# Fitting a minibinder to a PadR-family regulator

This site poses a problem of mixed chemistry: aromatic side chains lie among lysines and arginines, so a binder must cover nonpolar surface while accommodating the charges around it. The target was a transcription regulator containing a PadR N-terminal domain, and the binder was an 80-residue helical protein. All structures and binding outcomes here were computed, not measured.

Target sequence: MVQRQLSSDLLRGHVDTMILKLLQSGDKYGYEISKLIYTNSNEQYEIKEATMYSSLKRLEKDGCIISYWGDATQGGRRKYYKITPIGEDTYTQNKNDWEQAKRILERLL

Starting binder: SSDFEDMTNEELEDLFKDLKEFLEDYEKDAKEEGLENDEFIQHEIRTLKSLLAAIFSILSERYGGGNSEAFISFYDEYFN

Predicted starting complex, target first:
Amino acid sequence: MVQRQLSSDLLRGHVDTMILKLLQSGDKYGYEISKLIYTNSNEQYEIKEATMYSSLKRLEKDGCIISYWGDATQGGRRKYYKITPIGEDTYTQNKNDWEQAKRILERLL
Amino acid sequence: SSDFEDMTNEELEDLFKDLKEFLEDYEKDAKEEGLENDEFIQHEIRTLKSLLAAIFSILSERYGGGNSEAFISFYDEYFN
Repeated sequence: MVQRQLSSDLLRGHVDTMILKLLQSGDKYGYEISKLIYTNSNEQYEIKEATMYSSLKRLEKDGCIISYWGDATQGGRRKYYKITPIGEDTYTQNKNDWEQAKRILERLL
Repeated sequence: SSDFEDMTNEELEDLFKDLKEFLEDYEKDAKEEGLENDEFIQHEIRTLKSLLAAIFSILSERYGGGNSEAFISFYDEYFN
């Protein structure tokens, strides 16, 4: 059976929460975030660069993450993102909201 | 096809705003650290500019076909 990729519209509304979840396990730079979304979705969701940058900007504006330059490496420096206490609270609220939405949809679909 | 083609004009405008602000902050932060000539950072800047140009091109086409007042308003907000 060939697995169908989900609509990008369906998943795009949860990208902020996906990024916050990933950052709970450690600070990451953009490529790591996109790679982990791809592998953790069993290769069924490939986040686009524009969507990722937009989410990172929104999360930073909301105080959910901060950024800093990593150490010099071959090929240049990477900008790392770190979840804040506000980001942890936002993740928890978003996860709870999703769990409630899931229960509602299971009754109606 | 790209995610841009599936987005509404309002969604593209919001995306453009977020990316433009990201790029401005990214360039500023890099300059403050003396990193503006870093090879990876220059690649990221080119990528962000390419994304902005693609969104701008789509919006210009969508607005320019009938009434350009909406595009002029968008253009003035983000370029003037």

At the start, the binder's first helix ran across target Ala50, Tyr53 and Trp69, pairing its carboxylates with target Lys57, Arg58, Lys61 and Lys79. Its second helix also covered Tyr53, and the connecting loop met target Gly76 and Arg77. Each variant was made from the running best, and edited residues always belong to the binder.

## Around target Lys48 and Ala50

Leu15 to Glu was a large predicted loss for binding. Leucine had rested against target Ala50, whereas glutamate hydrogen-bonded to target Ser54, and binder Glu21 lost its salt bridge to target Lys61. The new bond probably could not repay the loss of nonpolar cover.

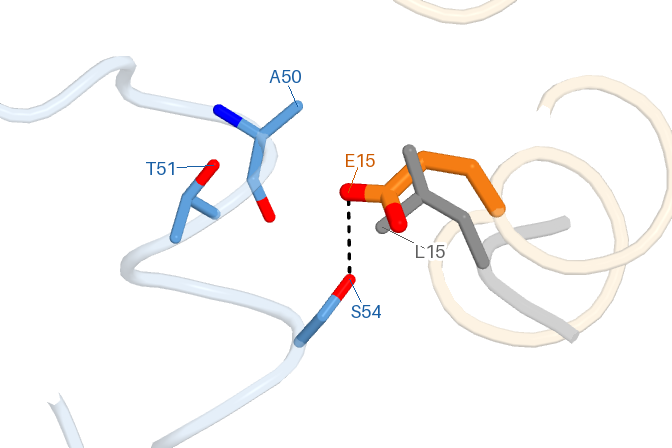
Leu15 to Glu near target Ala50 and Ser54, with the old side chain gray, the new one orange and target residues blue. These views use one predicted model apiece and draw its polar contacts as dashes; the text goes by what most predictions agree on, which may be fewer bonds.

The Ser2 to Gln variant's engagement with the target was predicted to intensify. Serine had no stable partner, and the longer glutamine only grazed target Lys48, hardly enough to explain the gain. This became the running best.

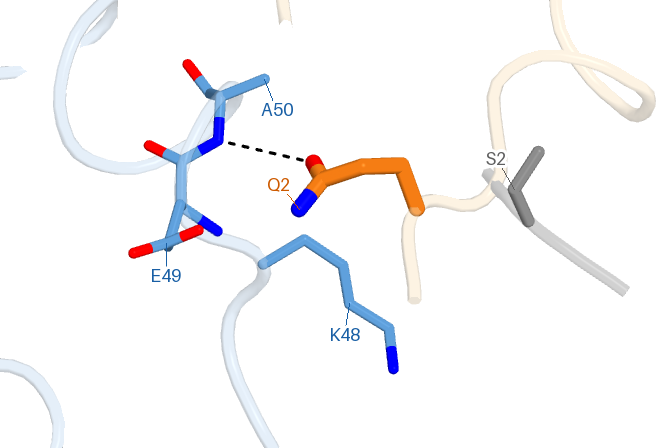
Ser2 to Gln beside target Lys48, Glu49 and Ala50.

## The aromatic patches and their basic rim

Applied to the running best, Tyr26 to Trp strongly disfavored modelled binding. Either ring lay against target Trp69 and Lys79, but binder Ala30 lost contact with Trp69. The bulkier indole may have disturbed a close fit.

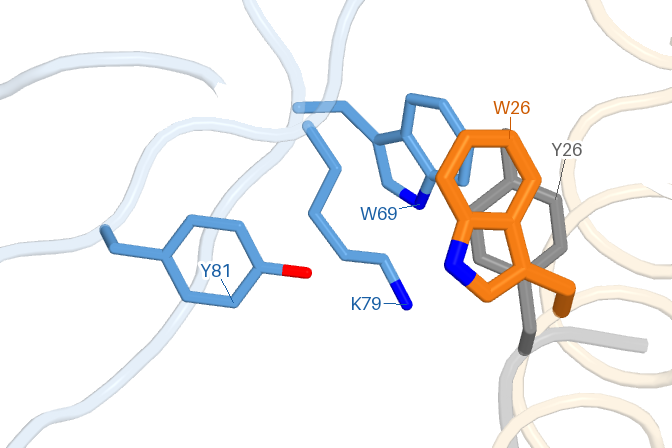
Tyr26 to Trp among target Trp69, Lys79 and Tyr81.

Together, Glu21 to Asn, Asp38 to Ser and Leu48 to Phe sharply decreased predicted affinity. The original residues had, respectively, paired with target Lys61, hydrogen-bonded to the target's Arg77 backbone and covered its Tyr53. The variant could not be placed reliably, leaving the cause unresolved.

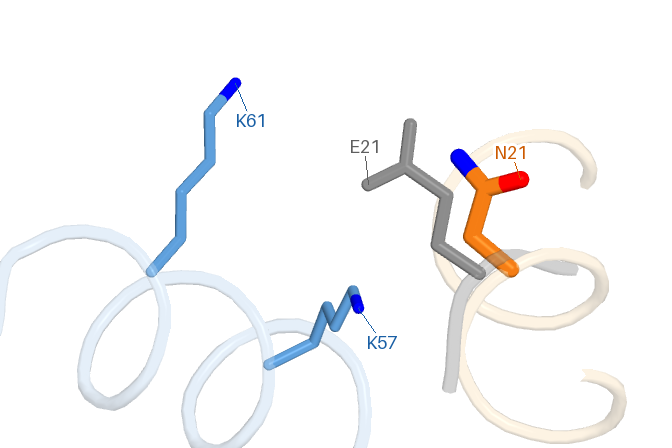
Glu21 to Asn, shown with target Lys57 and Lys61.

The model estimated that Phe22 to Tyr, Ala30 to Phe and Ile41 to Leu greatly diminished binding. Residue 22 left target Tyr53, Leu56 and Lys57 for Lys79 and a hydrogen bond to Tyr81. Binder positions 30, 33, 35 and 41 all lost target Trp69, perhaps because a ring could not fit where alanine had been, though that edit was never isolated.

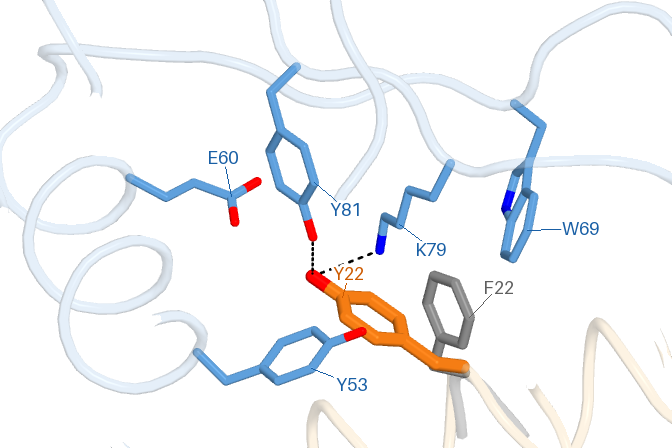
Phe22 to Tyr near target Tyr53, Lys79 and Tyr81, with the old binder superposed on the new pose.

Combining Glu21 to Leu, Glu33 to Arg and Asp38 to Met was a heavy loss for computed binding. Leu21 gave up the salt bridge to target Lys61, and Met38 merely brushed the target's Gly76 and Arg77, without the backbone hydrogen bond. Arg33 stayed on target Trp69 but brought positive charge near Arg77. Stripping acids from beside this basic rim was the likely cost.

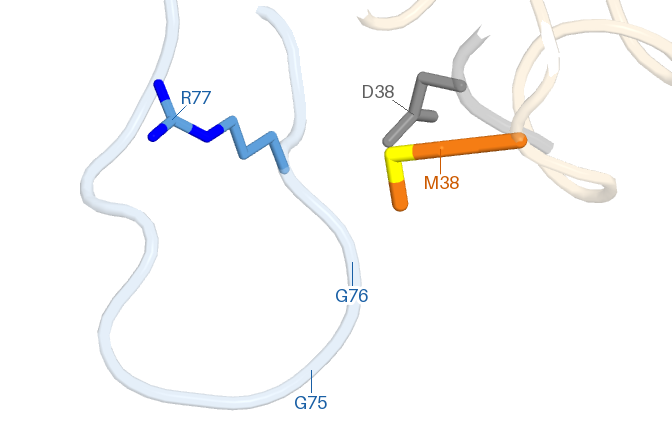
Asp38 to Met beside target Gly75, Gly76 and Arg77.

## The binder's second helix and its neighbours

With Glu44 to Leu, predicted engagement remained about steady. A hydrogen bond to target Tyr53 became nonpolar packing, and binder Gln2 settled against target Lys48, while binder Leu51 lost target Glu49 and Tyr53. These exchanges may have cancelled, and the edit was not kept.

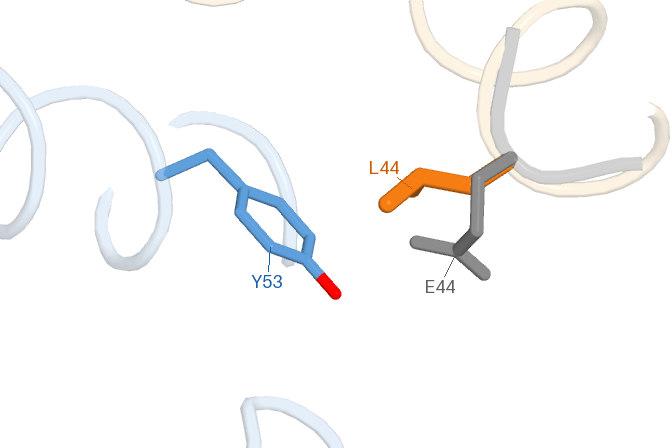
Glu44 to Leu next to target Tyr53.

On the running best, Phe40 to Tyr was essentially binding-neutral in the model and was also set aside. Both rings lay against target Gly76 and Arg78, so the hydroxyl apparently added little.

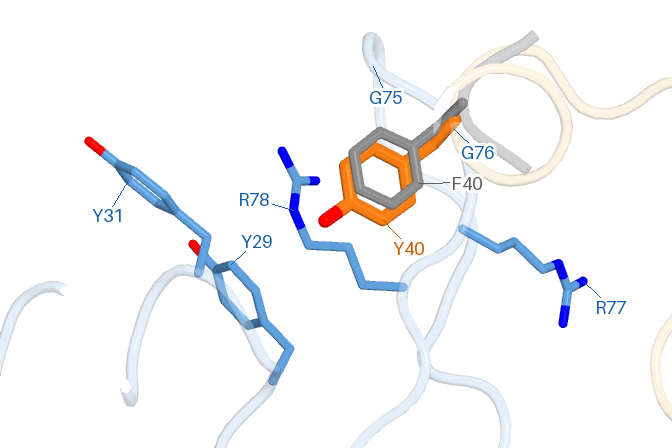
Phe40 to Tyr by target Gly76 and Arg78.

Within the binder, Met7 to Arg, Glu33 to Asp and Leu51 to Phe increased predicted affinity. Methionine had only skimmed target Arg12; arginine lay against it despite their like charges and hydrogen-bonded to target Thr51. Asp33 retained target Trp69, Phe51 brought a larger surface to the same target Glu49, Ala50 and Tyr53, and binder Gln2 gained a hydrogen bond to the Glu49 backbone. No edit could be credited alone, and all three entered the running best.

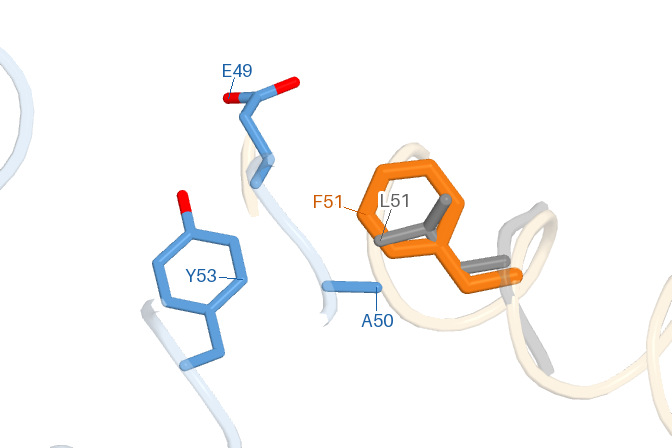
Leu51 to Phe against target Glu49, Ala50 and Tyr53.

By the model's estimate, Lys20 to Met, Glu44 to Leu and Ile72 to Val severely diminished binding. The binder adopted a different pose, with residue 44 trading its hydrogen bond to target Tyr53 for packing against target Ser34 and Glu49. Positions 20 and 72 had no lasting target contact before or after, and Leu44 had been tolerated earlier, so the contacts offer no simple cause.

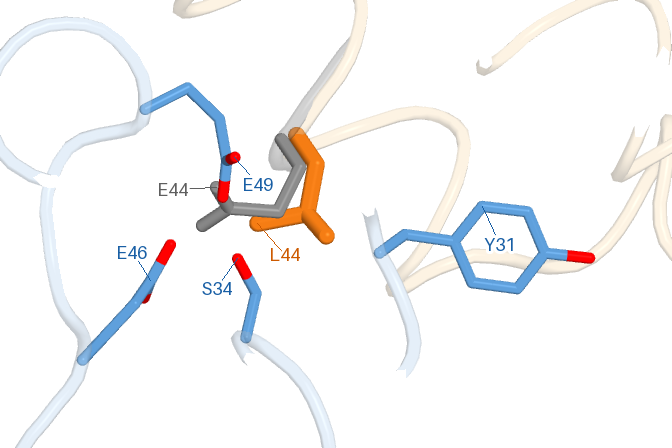
Glu44 to Leu near target Ser34 and Glu49, with the old binder overlaid on the new pose.

Phe40 to Tyr, Glu44 to Leu and Ser73 to Asp amounted to a large predicted loss. No trustworthy pose emerged to show what became of the contacts with target Gly76, Arg78 and Tyr53. The first two edits had each been neutral on the earlier running best, so the fault could lie in their combination, the changed background or the new acid at position 73, previously outside the interface.

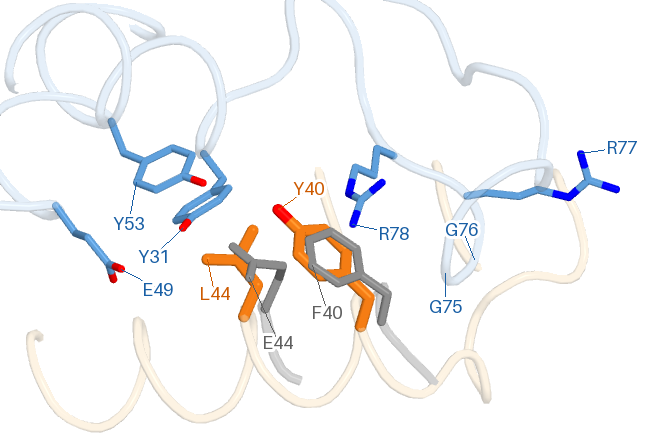
Phe40 to Tyr and Glu44 to Leu, shown with target Tyr53, Gly76 and Arg78.

## Around target Trp69 and Tyr81

With Tyr26 to Leu, Phe40 to Asp and Glu69 to Asp, engagement was predicted to fade. Leu26 kept target Trp69 but lost Lys79, Asp40 let go of target Gly76 and Arg78, and binder Asp38 also lost its hold on that loop. Binder residue 69 made no steady contact in either form. Removing the rings probably cost useful packing.

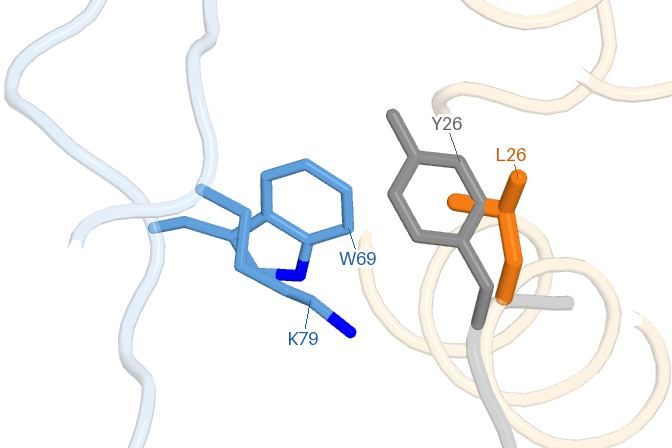
Tyr26 to Leu beside target Trp69 and Lys79.

Applied to the running best, Asp33 to Asn was roughly neutral for computed binding and was not retained. The amide sat against target Trp69 as the acid had, suggesting that this contact did not need a negative charge.

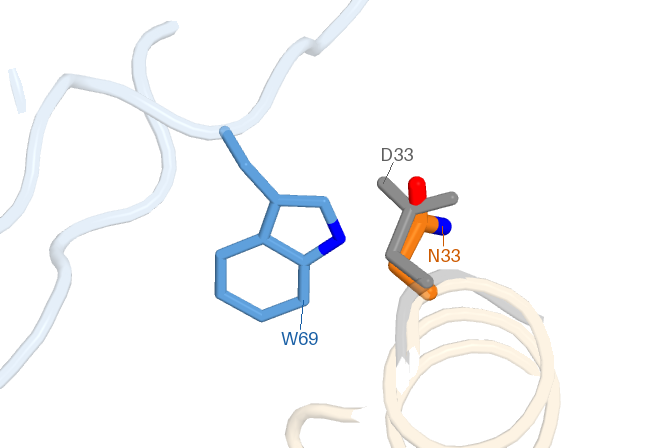
Asp33 to Asn next to target Trp69.

Phe22 to Tyr alone left predicted affinity about the same. The ring stayed on target Tyr53 and Lys57 and added a hydrogen bond to target Tyr81, which perhaps only repaid the cost of desolvating the hydroxyl. The edit was not kept, but it seemed unlikely to have caused the earlier three-edit loss by itself.

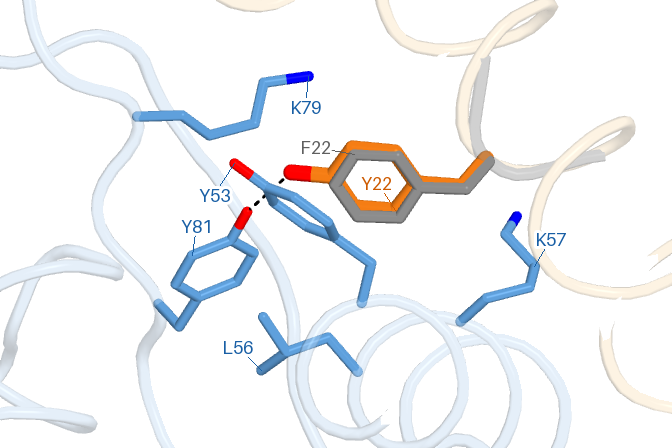
Phe22 to Tyr among target Tyr53, Lys57 and Tyr81.

## From target Ala50 to Lys79

The model estimated that Gln2 to Phe, Asp29 to Ile and Phe51 to Asp greatly weakened binding. Phe2 still touched target Ala50 but lacked glutamine's hydrogen bonds to the target backbone, and Asp51 lost the patch around target Tyr53. The pose shifted, taking residue 29 from target Trp69 and Lys79 to target Tyr29, Tyr31 and Arg78. Polar and nonpolar anchors had apparently been removed together.

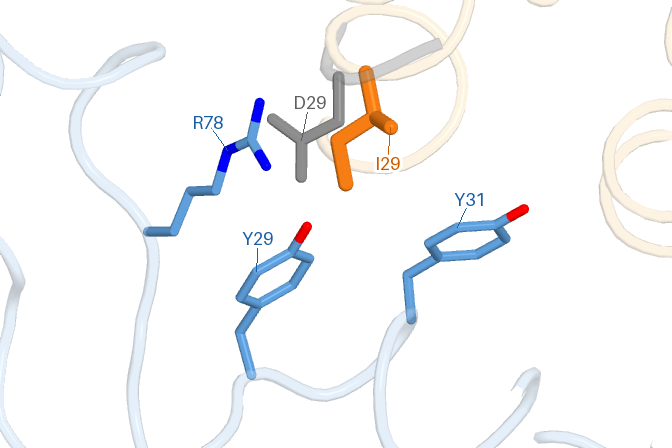
Asp29 to Ile near target Tyr29, Tyr31 and Arg78, with the old binder superposed on the new pose.

Gln2 to Asp, Leu15 to Phe and Asp29 to Phe were a steep loss for predicted binding. In a shifted pose, Asp2 had no stable partner, and residue 15 moved from target Ala50 to Tyr53, Ser54 and Lys57. Phe29 met target Trp69 and Arg77 but could not replace the salt bridge to Lys79. Added bulk and lost polar links may both have contributed.

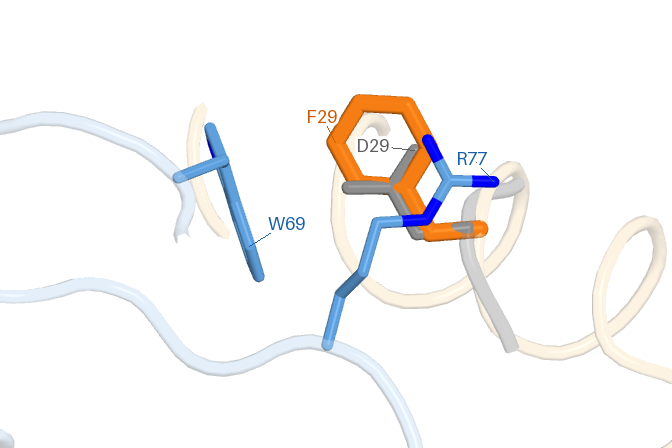
Asp29 to Phe near target Trp69 and Arg77, with the old binder overlaid on the new pose.

## The whole interface

The best design overall carried Ser2 to Gln, Met7 to Arg, Glu33 to Asp and Leu51 to Phe, and was predicted to bind better than the start.

Final binder: SQDFEDRTNEELEDLFKDLKEFLEDYEKDAKEDGLENDEFIQHEIRTLKSFLAAIFSILSERYGGGNSEAFISFYDEYFN

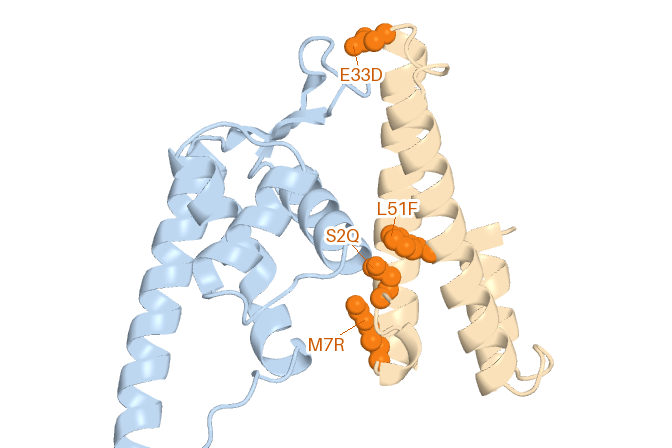
The final complex, with the target pale blue, the binder pale orange and side chains that differ from the start as orange spheres.

The predictions favored closely fitted nonpolar cover: binder Leu15, Leu19, Phe22, Leu48 and Phe51 over the target's Ala50 and Tyr53 patch, and binder Tyr26, a small Ala30 and Ile41 around target Trp69. Either phenylalanine or tyrosine served at binder positions 22 and 40. Around this core, they favored acids at binder positions 18, 21, 25 and 29 facing the basic rim, with Gln2 and Asp38 bonding to the target backbone and Arg7 to target Thr51. Many of these preferences rest on contacts or grouped edits alone.

The clearest things to avoid were glutamate at binder position 15 and tryptophan at 26. Combinations that removed rim acids or interface rings also fared poorly in the predictions, as did those containing Leu44, although that edit had been neutral alone.